Mutations at the interface of a nanobody designed against RusA

The target is the prophage-encoded Holliday junction resolvase RusA from Halanaerobium: MEKFGFVVAGRPVPAQRMTQKSKWTKRARKSLQYQRDIAWLWKKASKGKKLKGDLKLSCEFYFNDKRHGDLSNLVKAVEDGLQYANAFDNDKQIKRYGKTGIFFDDEPRVVIRIEEI

The starting binder is a 114-residue nanobody: QVQLVESGGGLVQAEGSLRLSCLVSGDAFEIAILGWYRQAPGKQREFVARIDGLGITKYADSVRGRFTISKDNSKKTLYLQMGSLQPEDTAVYYCRLADAYTYWGQGTQVTVSS

Predicted complex (target, then binder):
């Protein structure tokens, strides 16, 4: 029964739809870099472990103002980053979400927890 | 549970230097957001510097170029090297760790005399 948690500093960045044209925008590059940061921190936290079973994912997104993206696109960015890191084989393994939402305080960040259930 | 213990504060002359340390107990040190804040008498606590799990740093404008944040993951210790100190840097300095929760140290006094 594996469980891991980590935090990604900075304003959460939602996933962007990638088309041939849009992938070169600053917004698209920022989104991809954010997912790379998630992947790197996962590898540090998990020592590169791959989760095999059914999974529960929690994503607490913290913003310091009311300007934020949609929750679904924010969760998608975390899932894509974890997928890029090979945290799991397929995002269909995610069967439940734990504490997940948009919150407000003075430190923009996302707190990510993932565990086998 | 996480505990943070600051040390290294004291009295120093203007233009002097000081290094603060924060020893962290707990498992999240390497990947957490770690930072320094300060509070002068009669003022609100303010951000000084932070370092994240990627090693990326950020500084308040008032300290950029004079202060350096760093950490030693093996010793679970966060540092703040303070140079070119001025009387307005006088404050209690607090260590902060942010992961699922925010944890604060009890603070260490820095006093800069003119």
């Amino acid at each position: 029964m594996e469980k891991f948690g980590f935090v990604v500093a900075g304003r959460p960045v939602p996933a962007q739809r990638m088309t041939q044209k849009s992938k070169w925008t600053k917004r698209a590059r920022k989104s991809l870099q954010y997912q790379r940061d998630i992947a790197w921190l996962w590898k540090k936290a998990s020592k590169g472990k791959k989760l095999k079973g059914d999974l529960k994912l929690s994503c607490e997104f913290y913003f310091n103002d009311k300007r934020h993206g949609d929750l679904s696109n924010l969760v998608k960015a975390v899932e894509d980053g974890l997928q890029y890191a090979n945290a799991f084989d397929n995002d269909k393994q995610i069967k439940r979400y734990g504490k997940t939402g948009i919150f407000f305080d003075d430190e923009p960040r996302v707190v990510i927890r993932i565990e086998e259930i | 549970q996480v505990q943070l213990v600051e040390s290294g504060g004291g009295l120093v002359q203007a233009e002097g230097s000081l290094r603060l340390s924060c020893l962290v107990s707990g498992d999240a040190f390497e990947i957490a957001i770690l930072g320094w804040y300060r509070q002068a008498p009669g003022k609100q606590r303010e951000f000084v510097a932070r370092i994240d799990g990627l090693g990326i740093t950020k500084y308040a404008d008032s300290v950029r170029g004079r202060f350096t944040i760093s950490k030693d993951n093996s010793k679970k210790t966060l540092y703040l090297q303070m140079g070119s100190l001025q009387p307005e840097d006088t404050a209690v300095y607090y260590c902060r760790l942010a992961d699922a929760y925010t944890y604060w140290g009890q603070g260490t006094q820095v006093t800069v005399s003119s």

The site joins a target helix bearing Asp37, Trp40, Leu41 and Lys44, a strand bearing Phe6, Val7 and Ala9, and a charged stretch containing Asp106, Glu107 and Arg109. In the binder's CDR1, Glu30 pairs with Lys44, Ile31 rests on Phe6, and Ile33 lies against Val7, Ala9, Glu107 and Arg109. In CDR2, Asp52 meets Ala9, Leu54 covers the helix, and Arg50 forms a salt bridge with Glu107. Arg96 of CDR3 pairs with both Asp106 and Glu107.

All structures and binding outcomes here are computed, and none is measured. Residues are numbered sequentially along each chain, without an antibody numbering scheme. Each step mutates the template, the best binder so far, and is judged against it.

Step 1. With I31L, R50H and L54V, the binder is predicted to bind much less tightly. No reliable pose emerges. The template uses Ile31 against target Phe6, Arg50 against Glu107 and Leu54 against the helix. Histidine is shorter than arginine and mostly neutral, and valine has less reach than leucine, but their effects cannot be separated here.

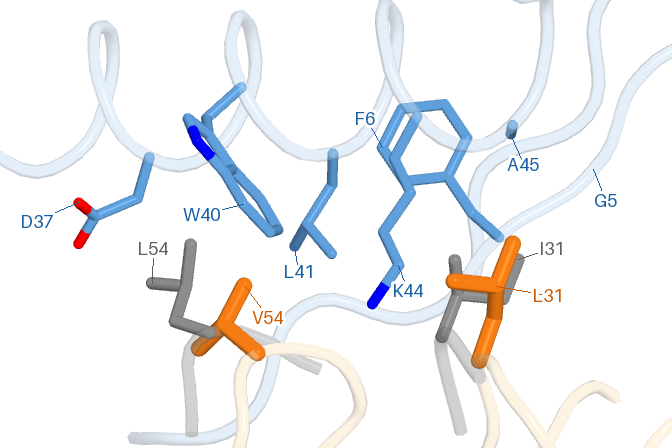
I31L and L54V near target Phe6, Asp37, Trp40 and Leu41, with old side chains gray, new ones orange and target residues blue. Here and below, any dashes link polar atoms that lie close in one sampled model; the text goes by what most predictions agree on, which may be fewer bonds.

Step 2. In the A100P variant, the modelled interaction is greatly weakened. Ala100 in CDR3 only grazes target Val111 and Arg113, yet the variant cannot be placed with confidence. Proline restricts the backbone and removes its amide hydrogen, so the cost may lie in the conformation of the loop.

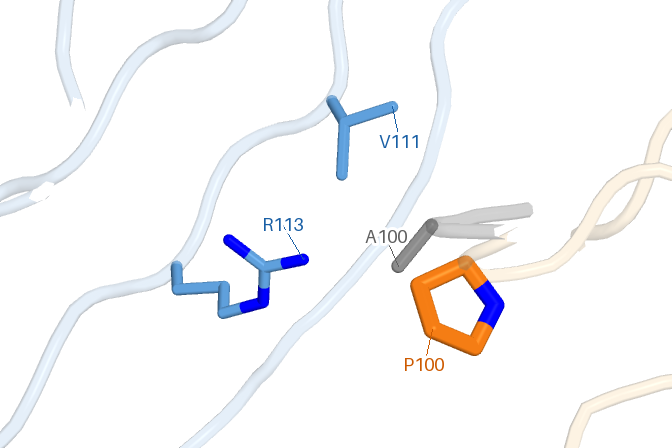
A100P beside target Val111 and Arg113, with the variant laid onto the earlier design's pose.

Step 3. If G53W is introduced, binding is expected to improve. Gly53 in CDR2 hardly reaches the target helix, whereas tryptophan lies against Asp37, Trp40 and Leu41, probably burying exposed nonpolar surface. Binder Ile31 moves from Phe6 to Lys44 and Ala100 settles on Gly5, although Leu54 leaves Asp37 and Arg96 nears the like-charged Arg109. This variant becomes the template.

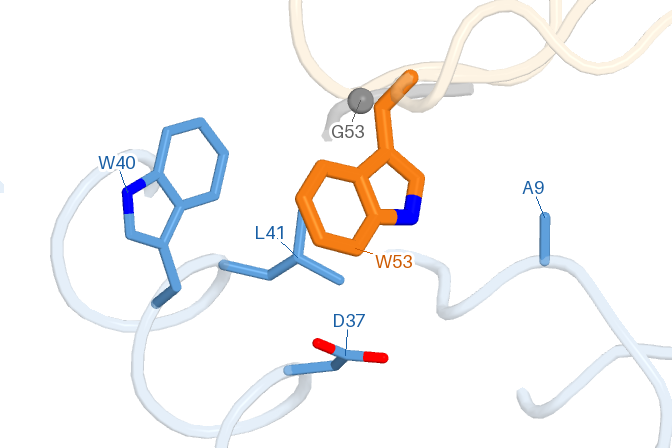
G53W with target Ala9, Asp37, Trp40 and Leu41.

Step 4. Variant I31L/R96S/Y101F behaves in prediction as a severely compromised binder. Its position on the target is uncertain. Serine cannot reproduce the salt bridge from Arg96 to target Glu107, a plausible cause. However, leucine also reshapes the side chain facing Leu41, Lys44 and Ala45, and phenylalanine removes a hydroxyl from a residue at the edge of Arg113.

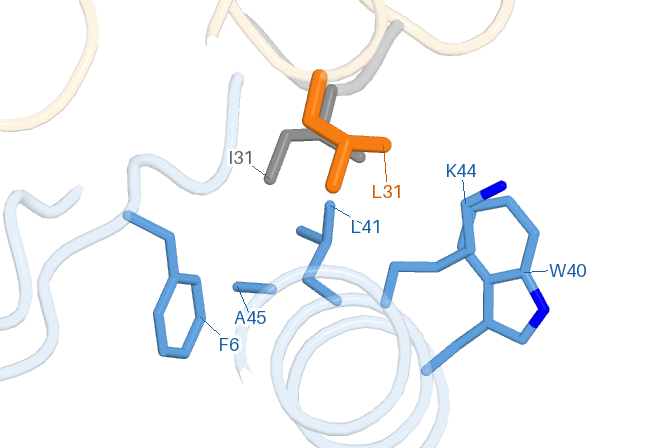
I31L among target Phe6, Trp40, Leu41, Lys44 and Ala45.

Step 5. With D27Y, I33F and R50H, the computed binding is far weaker. No dependable complex forms. Asp27 only brushes target Lys47, but Ile33 sits among Val7, Ala9, Glu107 and Arg109, where a phenyl ring may be too large. Histidine may also fall short of the Asp106 backbone, to which Arg50 hydrogen-bonds in this template.

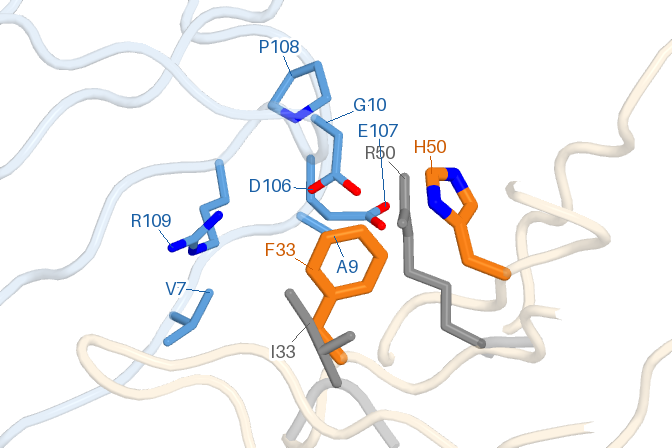
I33F and R50H with target Val7, Ala9, Asp106, Glu107 and Arg109.

Step 6. In the I31L/R50Y variant, the predicted interaction is sharply weakened. Again the pose is unresolved. Tyrosine can donate a hydrogen bond, but it lacks the positive charge that suits Arg50 to target Asp106 and Glu107. Because leucine simultaneously replaces Ile31 against the helix, either mutation could be responsible.

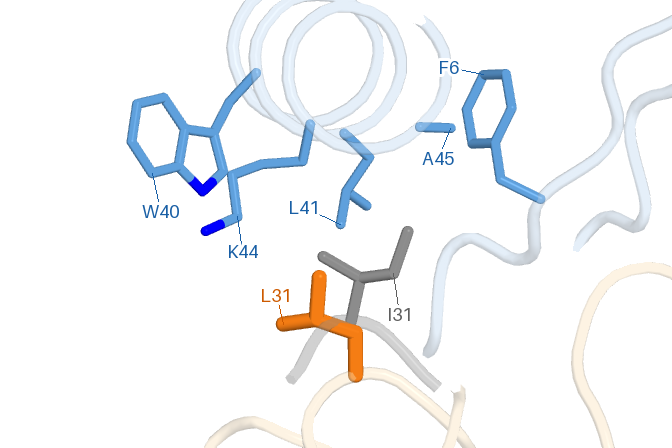
I31L beside target Phe6 and helix residues Trp40, Leu41, Lys44 and Ala45.

Step 7. If I31N, R96K and D99P are introduced, binding is expected to weaken greatly. The variant has no convincing placement. Asparagine puts a polar amide where Ile31 meets target Leu41 and Ala45, lysine alters the partner of Glu107, and proline stiffens CDR3 where Asp99 skims Phe6, Val7 and Val111. Each is a possible liability.

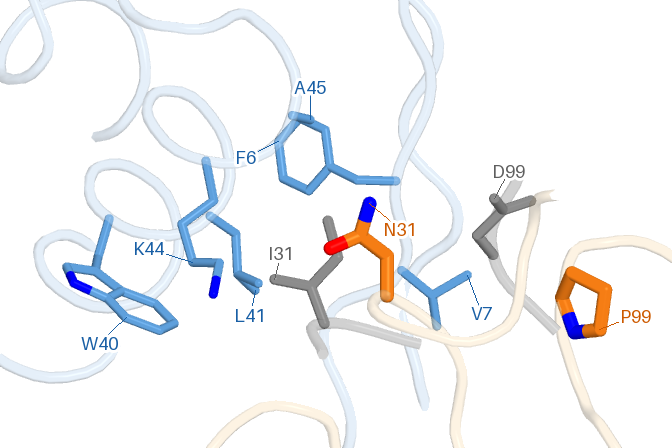
I31N and D99P near target Phe6, Val7, Leu41, Lys44 and Ala45.

Step 8. Variant A32S/R96K is modelled as a much poorer binder. It too lacks a reliable pose. Lysine retains the charge of Arg96 but not its broad guanidinium group, which suggests that charge alone may not satisfy target Glu107. Ala32 has little contact with Val7, although a serine there could still disturb CDR1.

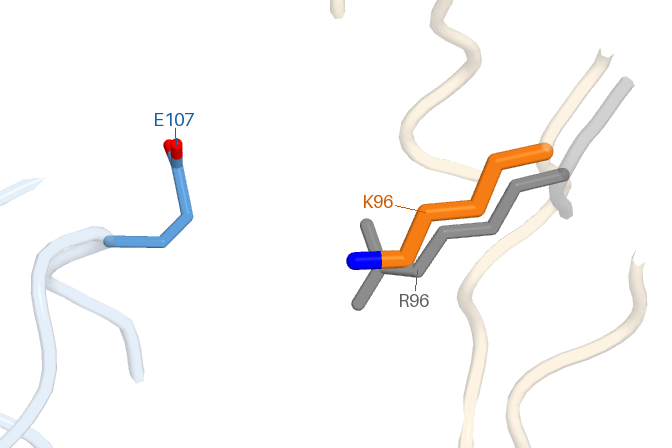
R96K and target Glu107.

Step 9. With A28N, A32I and W53G, the binder is predicted to hold the target far less tightly. The pose shifts, and the tryptophan's packing on the target helix gives way to a backbone hydrogen bond with Lys44. Ile32 has no steady contact, and Asn28 merely grazes Gly5. Binder Ile31 and Leu54 recover earlier contacts, but Arg50 and Ala100 lose their packing. Undoing step 3 probably contributes to the loss.

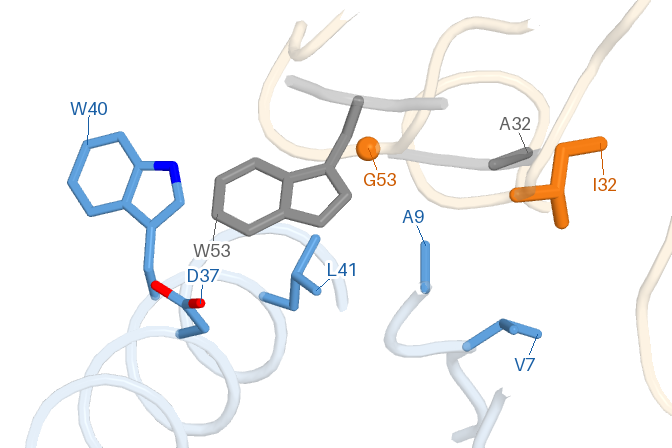
W53G and A32I with target Val7, Ala9, Asp37, Trp40 and Leu41.

Step 10. In the R96S/Y101P variant, the computed interaction is much weaker. The model finds no trustworthy arrangement. As in step 4, serine removes the positive partner of target Glu107, while proline now constrains CDR3 near Arg113. The repetition casts suspicion on R96S without isolating it.

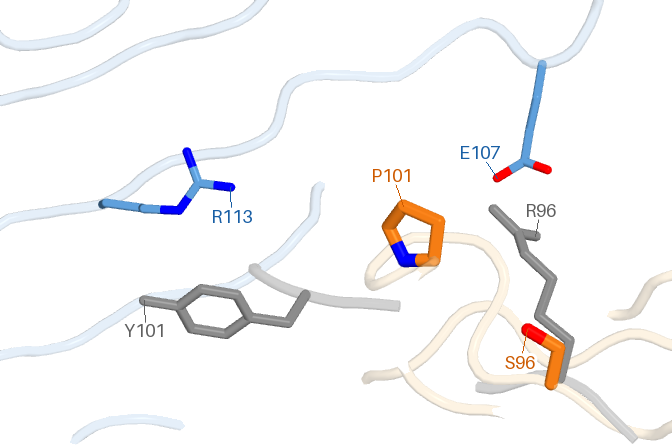
R96S and Y101P near target Glu107 and Arg113, with the variant laid onto the earlier design's pose.

Step 11. If A28N is introduced alone, binding is predicted to improve. Ala28 in CDR1 has no steady contact, and asparagine only brushes target Gly5 and Ala45, so the contacts do not explain the gain. The mutation was also present in step 9, where its companions may have masked a benefit. Asn28 joins Trp53 in the template.

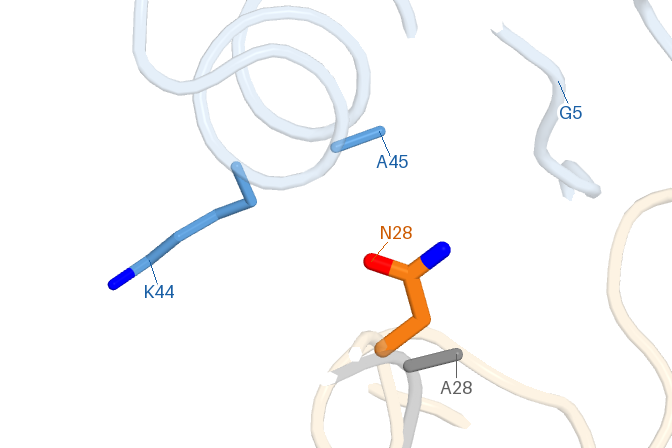
A28N near target Gly5, Lys44 and Ala45.

Step 12. Variant R50Y/A100F behaves in the model as a badly compromised binder. No pose is well supported. In the template, Ala100 lies on target Gly5 with its backbone hydrogen-bonded to Arg113, an approach that may leave no room for a ring. Tyrosine also removes the charge of Arg50 beside Glu107.

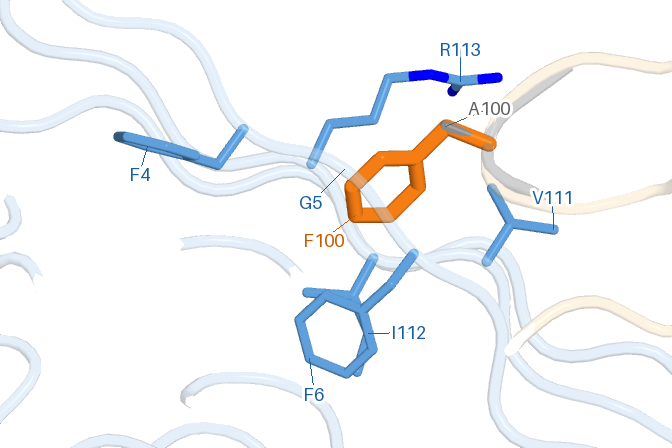
A100F near target Gly5, Val111 and Arg113, with the variant laid onto the earlier design's pose.

Step 13. With W53A, A98V and Y101R, the binder is expected to bind less tightly. In a shifted pose, Ala53 trades the tryptophan's helix packing for a backbone hydrogen bond to target Lys44. Val98 gains Arg109, but Arg101 finds no steady partner. Binder Ile31 slips from Leu41 and Lys44 to Phe6, and Ala100 leaves Gly5. The lost packing may outweigh the new.

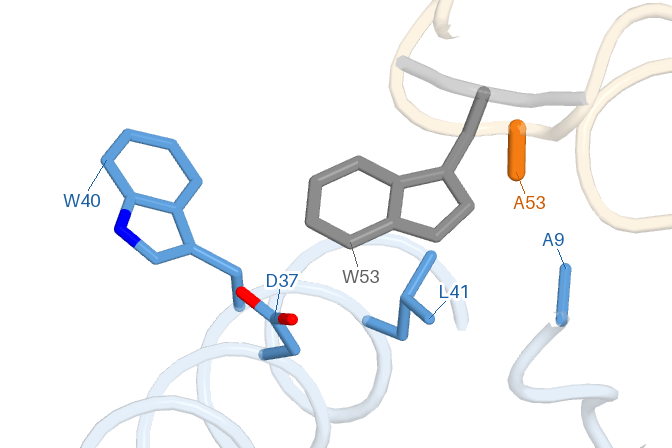
W53A with target Ala9, Asp37, Trp40 and Leu41.

Step 14. In the I31Y variant, the predicted interaction is weakened. Ile31 fits against target Trp40, Leu41, Lys44 and Ala45, whereas tyrosine keeps only Leu41 and Lys44, and binder Glu30 loses its salt bridge to Lys44. The long, hydroxyl-tipped ring seems to fit poorly in this Trp53 template.

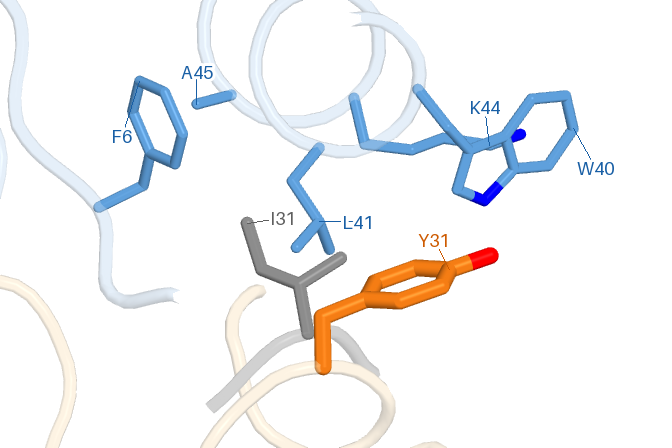
I31Y among target Phe6, Trp40, Leu41, Lys44 and Ala45.

Step 15. If I31F, A32V and W53A are introduced, binding is expected to improve. The pose shifts, and Phe31 lies between target Phe6 and the helix at Lys44 and Ala45, forming a backbone-to-backbone hydrogen bond with Val7. Val32 remains peripheral. Ala53 keeps Leu41, while Leu54 takes over the helix surface that tryptophan covered. Ala100 exchanges Gly5 and Arg113 for a backbone hydrogen bond to Tyr62. A larger residue 31 and a smaller residue 53 may complement each other, though no mutation can be credited alone. All three enter the template.

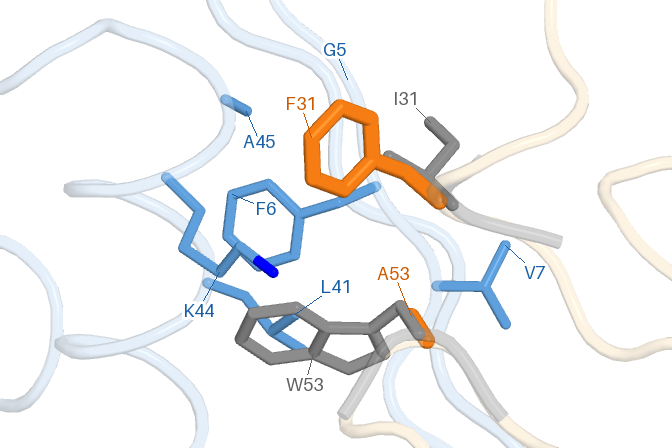
I31F and W53A with target Phe6, Val7, Leu41, Lys44 and Ala45, with the old binder laid onto the new pose.

Step 16. Variant I33V/A53M/A100L is computed to be a far weaker binder. It cannot be positioned reliably. Valine shortens the side chain that spans target Val7 to Arg109, methionine adds bulk against Leu41, and leucine enlarges a residue whose backbone binds Tyr62. Lost packing and crowding are both possible.

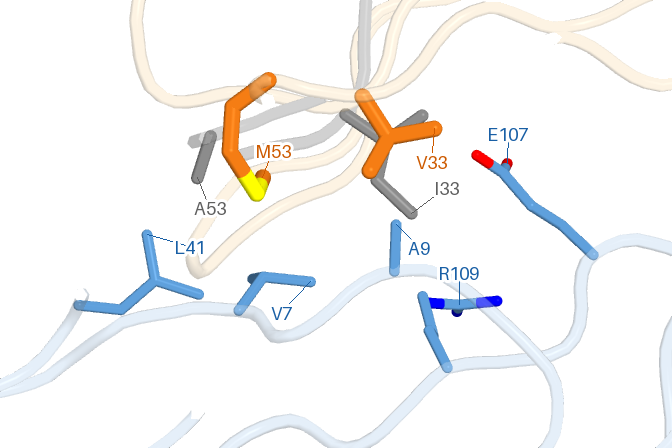
I33V and A53M with target Val7, Ala9, Leu41, Glu107 and Arg109.

Step 17. With I33V alone, the binder is predicted to bind much less tightly. Valine still meets target Val7 and Ala9 but no longer reaches Glu107 or Arg109, and binder Ala53 loses Leu41. A new hydrogen bond from framework Tyr37 to Glu107 does not compensate. The extra carbon of isoleucine appears important, and its removal could account for much of step 16.

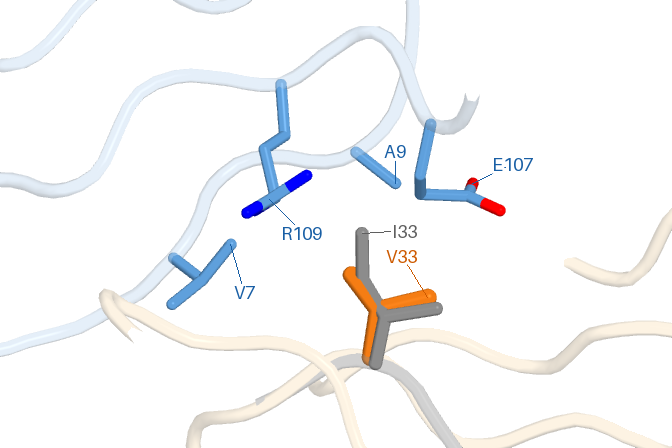
I33V with target Val7, Ala9, Glu107 and Arg109.

Step 18. In the K58R/A98V variant, the modelled interaction is strengthened. Ala98 touches target Arg109, and the larger valine extends that packing to Glu107, presumably along the nonpolar stems of these charged side chains. Neither lysine nor arginine at 58 makes steady contact. Val98 is thus the more visible explanation, although the pair is not separated. Both mutations are kept.

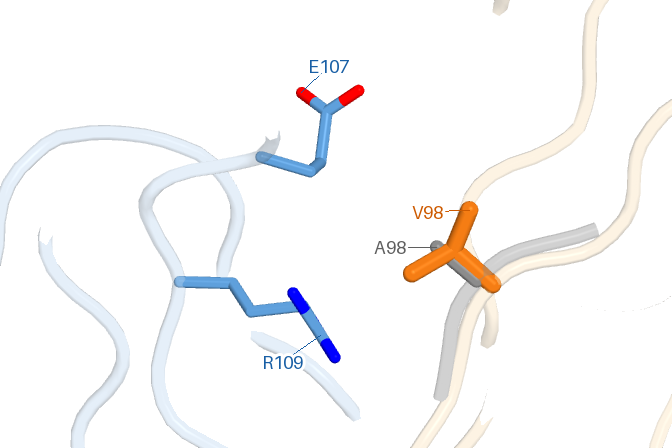
A98V with target Glu107 and Arg109.

The design from step 18 is the best overall and is predicted to bind far better than the start, with a confidently modelled interface. It carries A28N, I31F, A32V, G53A, K58R and A98V.

Its sequence is: QVQLVESGGGLVQAEGSLRLSCLVSGDNFEFVILGWYRQAPGKQREFVARIDALGITRYADSVRGRFTISKDNSKKTLYLQMGSLQPEDTAVYYCRLVDAYTYWGQGTQVTVSS

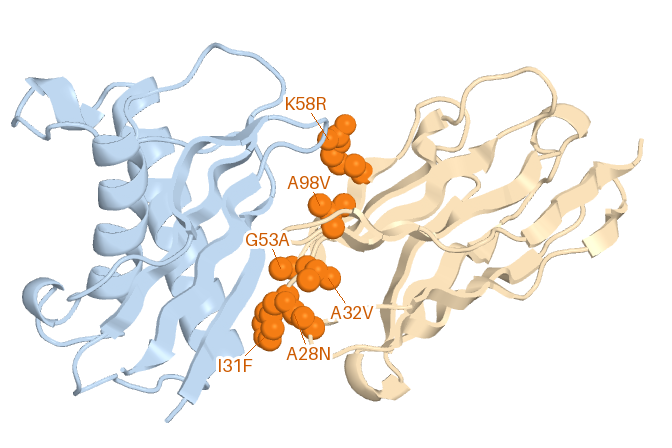
The final complex, with the target pale blue, the binder pale orange and side chains that differ from the start as orange spheres.

The predictions favor a binder that lays nonpolar side chains across the target's strand and helix and presents arginines to its acidic loop. Binder position 33 is best served by isoleucine, which reaches from Val7 and Ala9 to Glu107 and Arg109, with Val98 packing alongside. The helix accepts either Trp53 with Ile31 or, in the preferred design, Ala53 with Phe31 and Val32, leaving Leu54 to cover Asp37, Trp40 and Leu41. Asn28 helps for reasons that remain unclear.

Arg50 and Arg96 are best retained opposite Asp106 and Glu107, since every variant replacing either is predicted to bind far worse, although neither is changed alone. Position 100 appears to suit alanine, with its backbone free to hydrogen-bond to the target. The clearest things to avoid are valine at 33, proline at 100 and, alongside Trp53, tyrosine at 31. Leucine or asparagine at 31, phenylalanine at 33 and bulky residues at 100 are also suspect, but only on the evidence of combined mutations.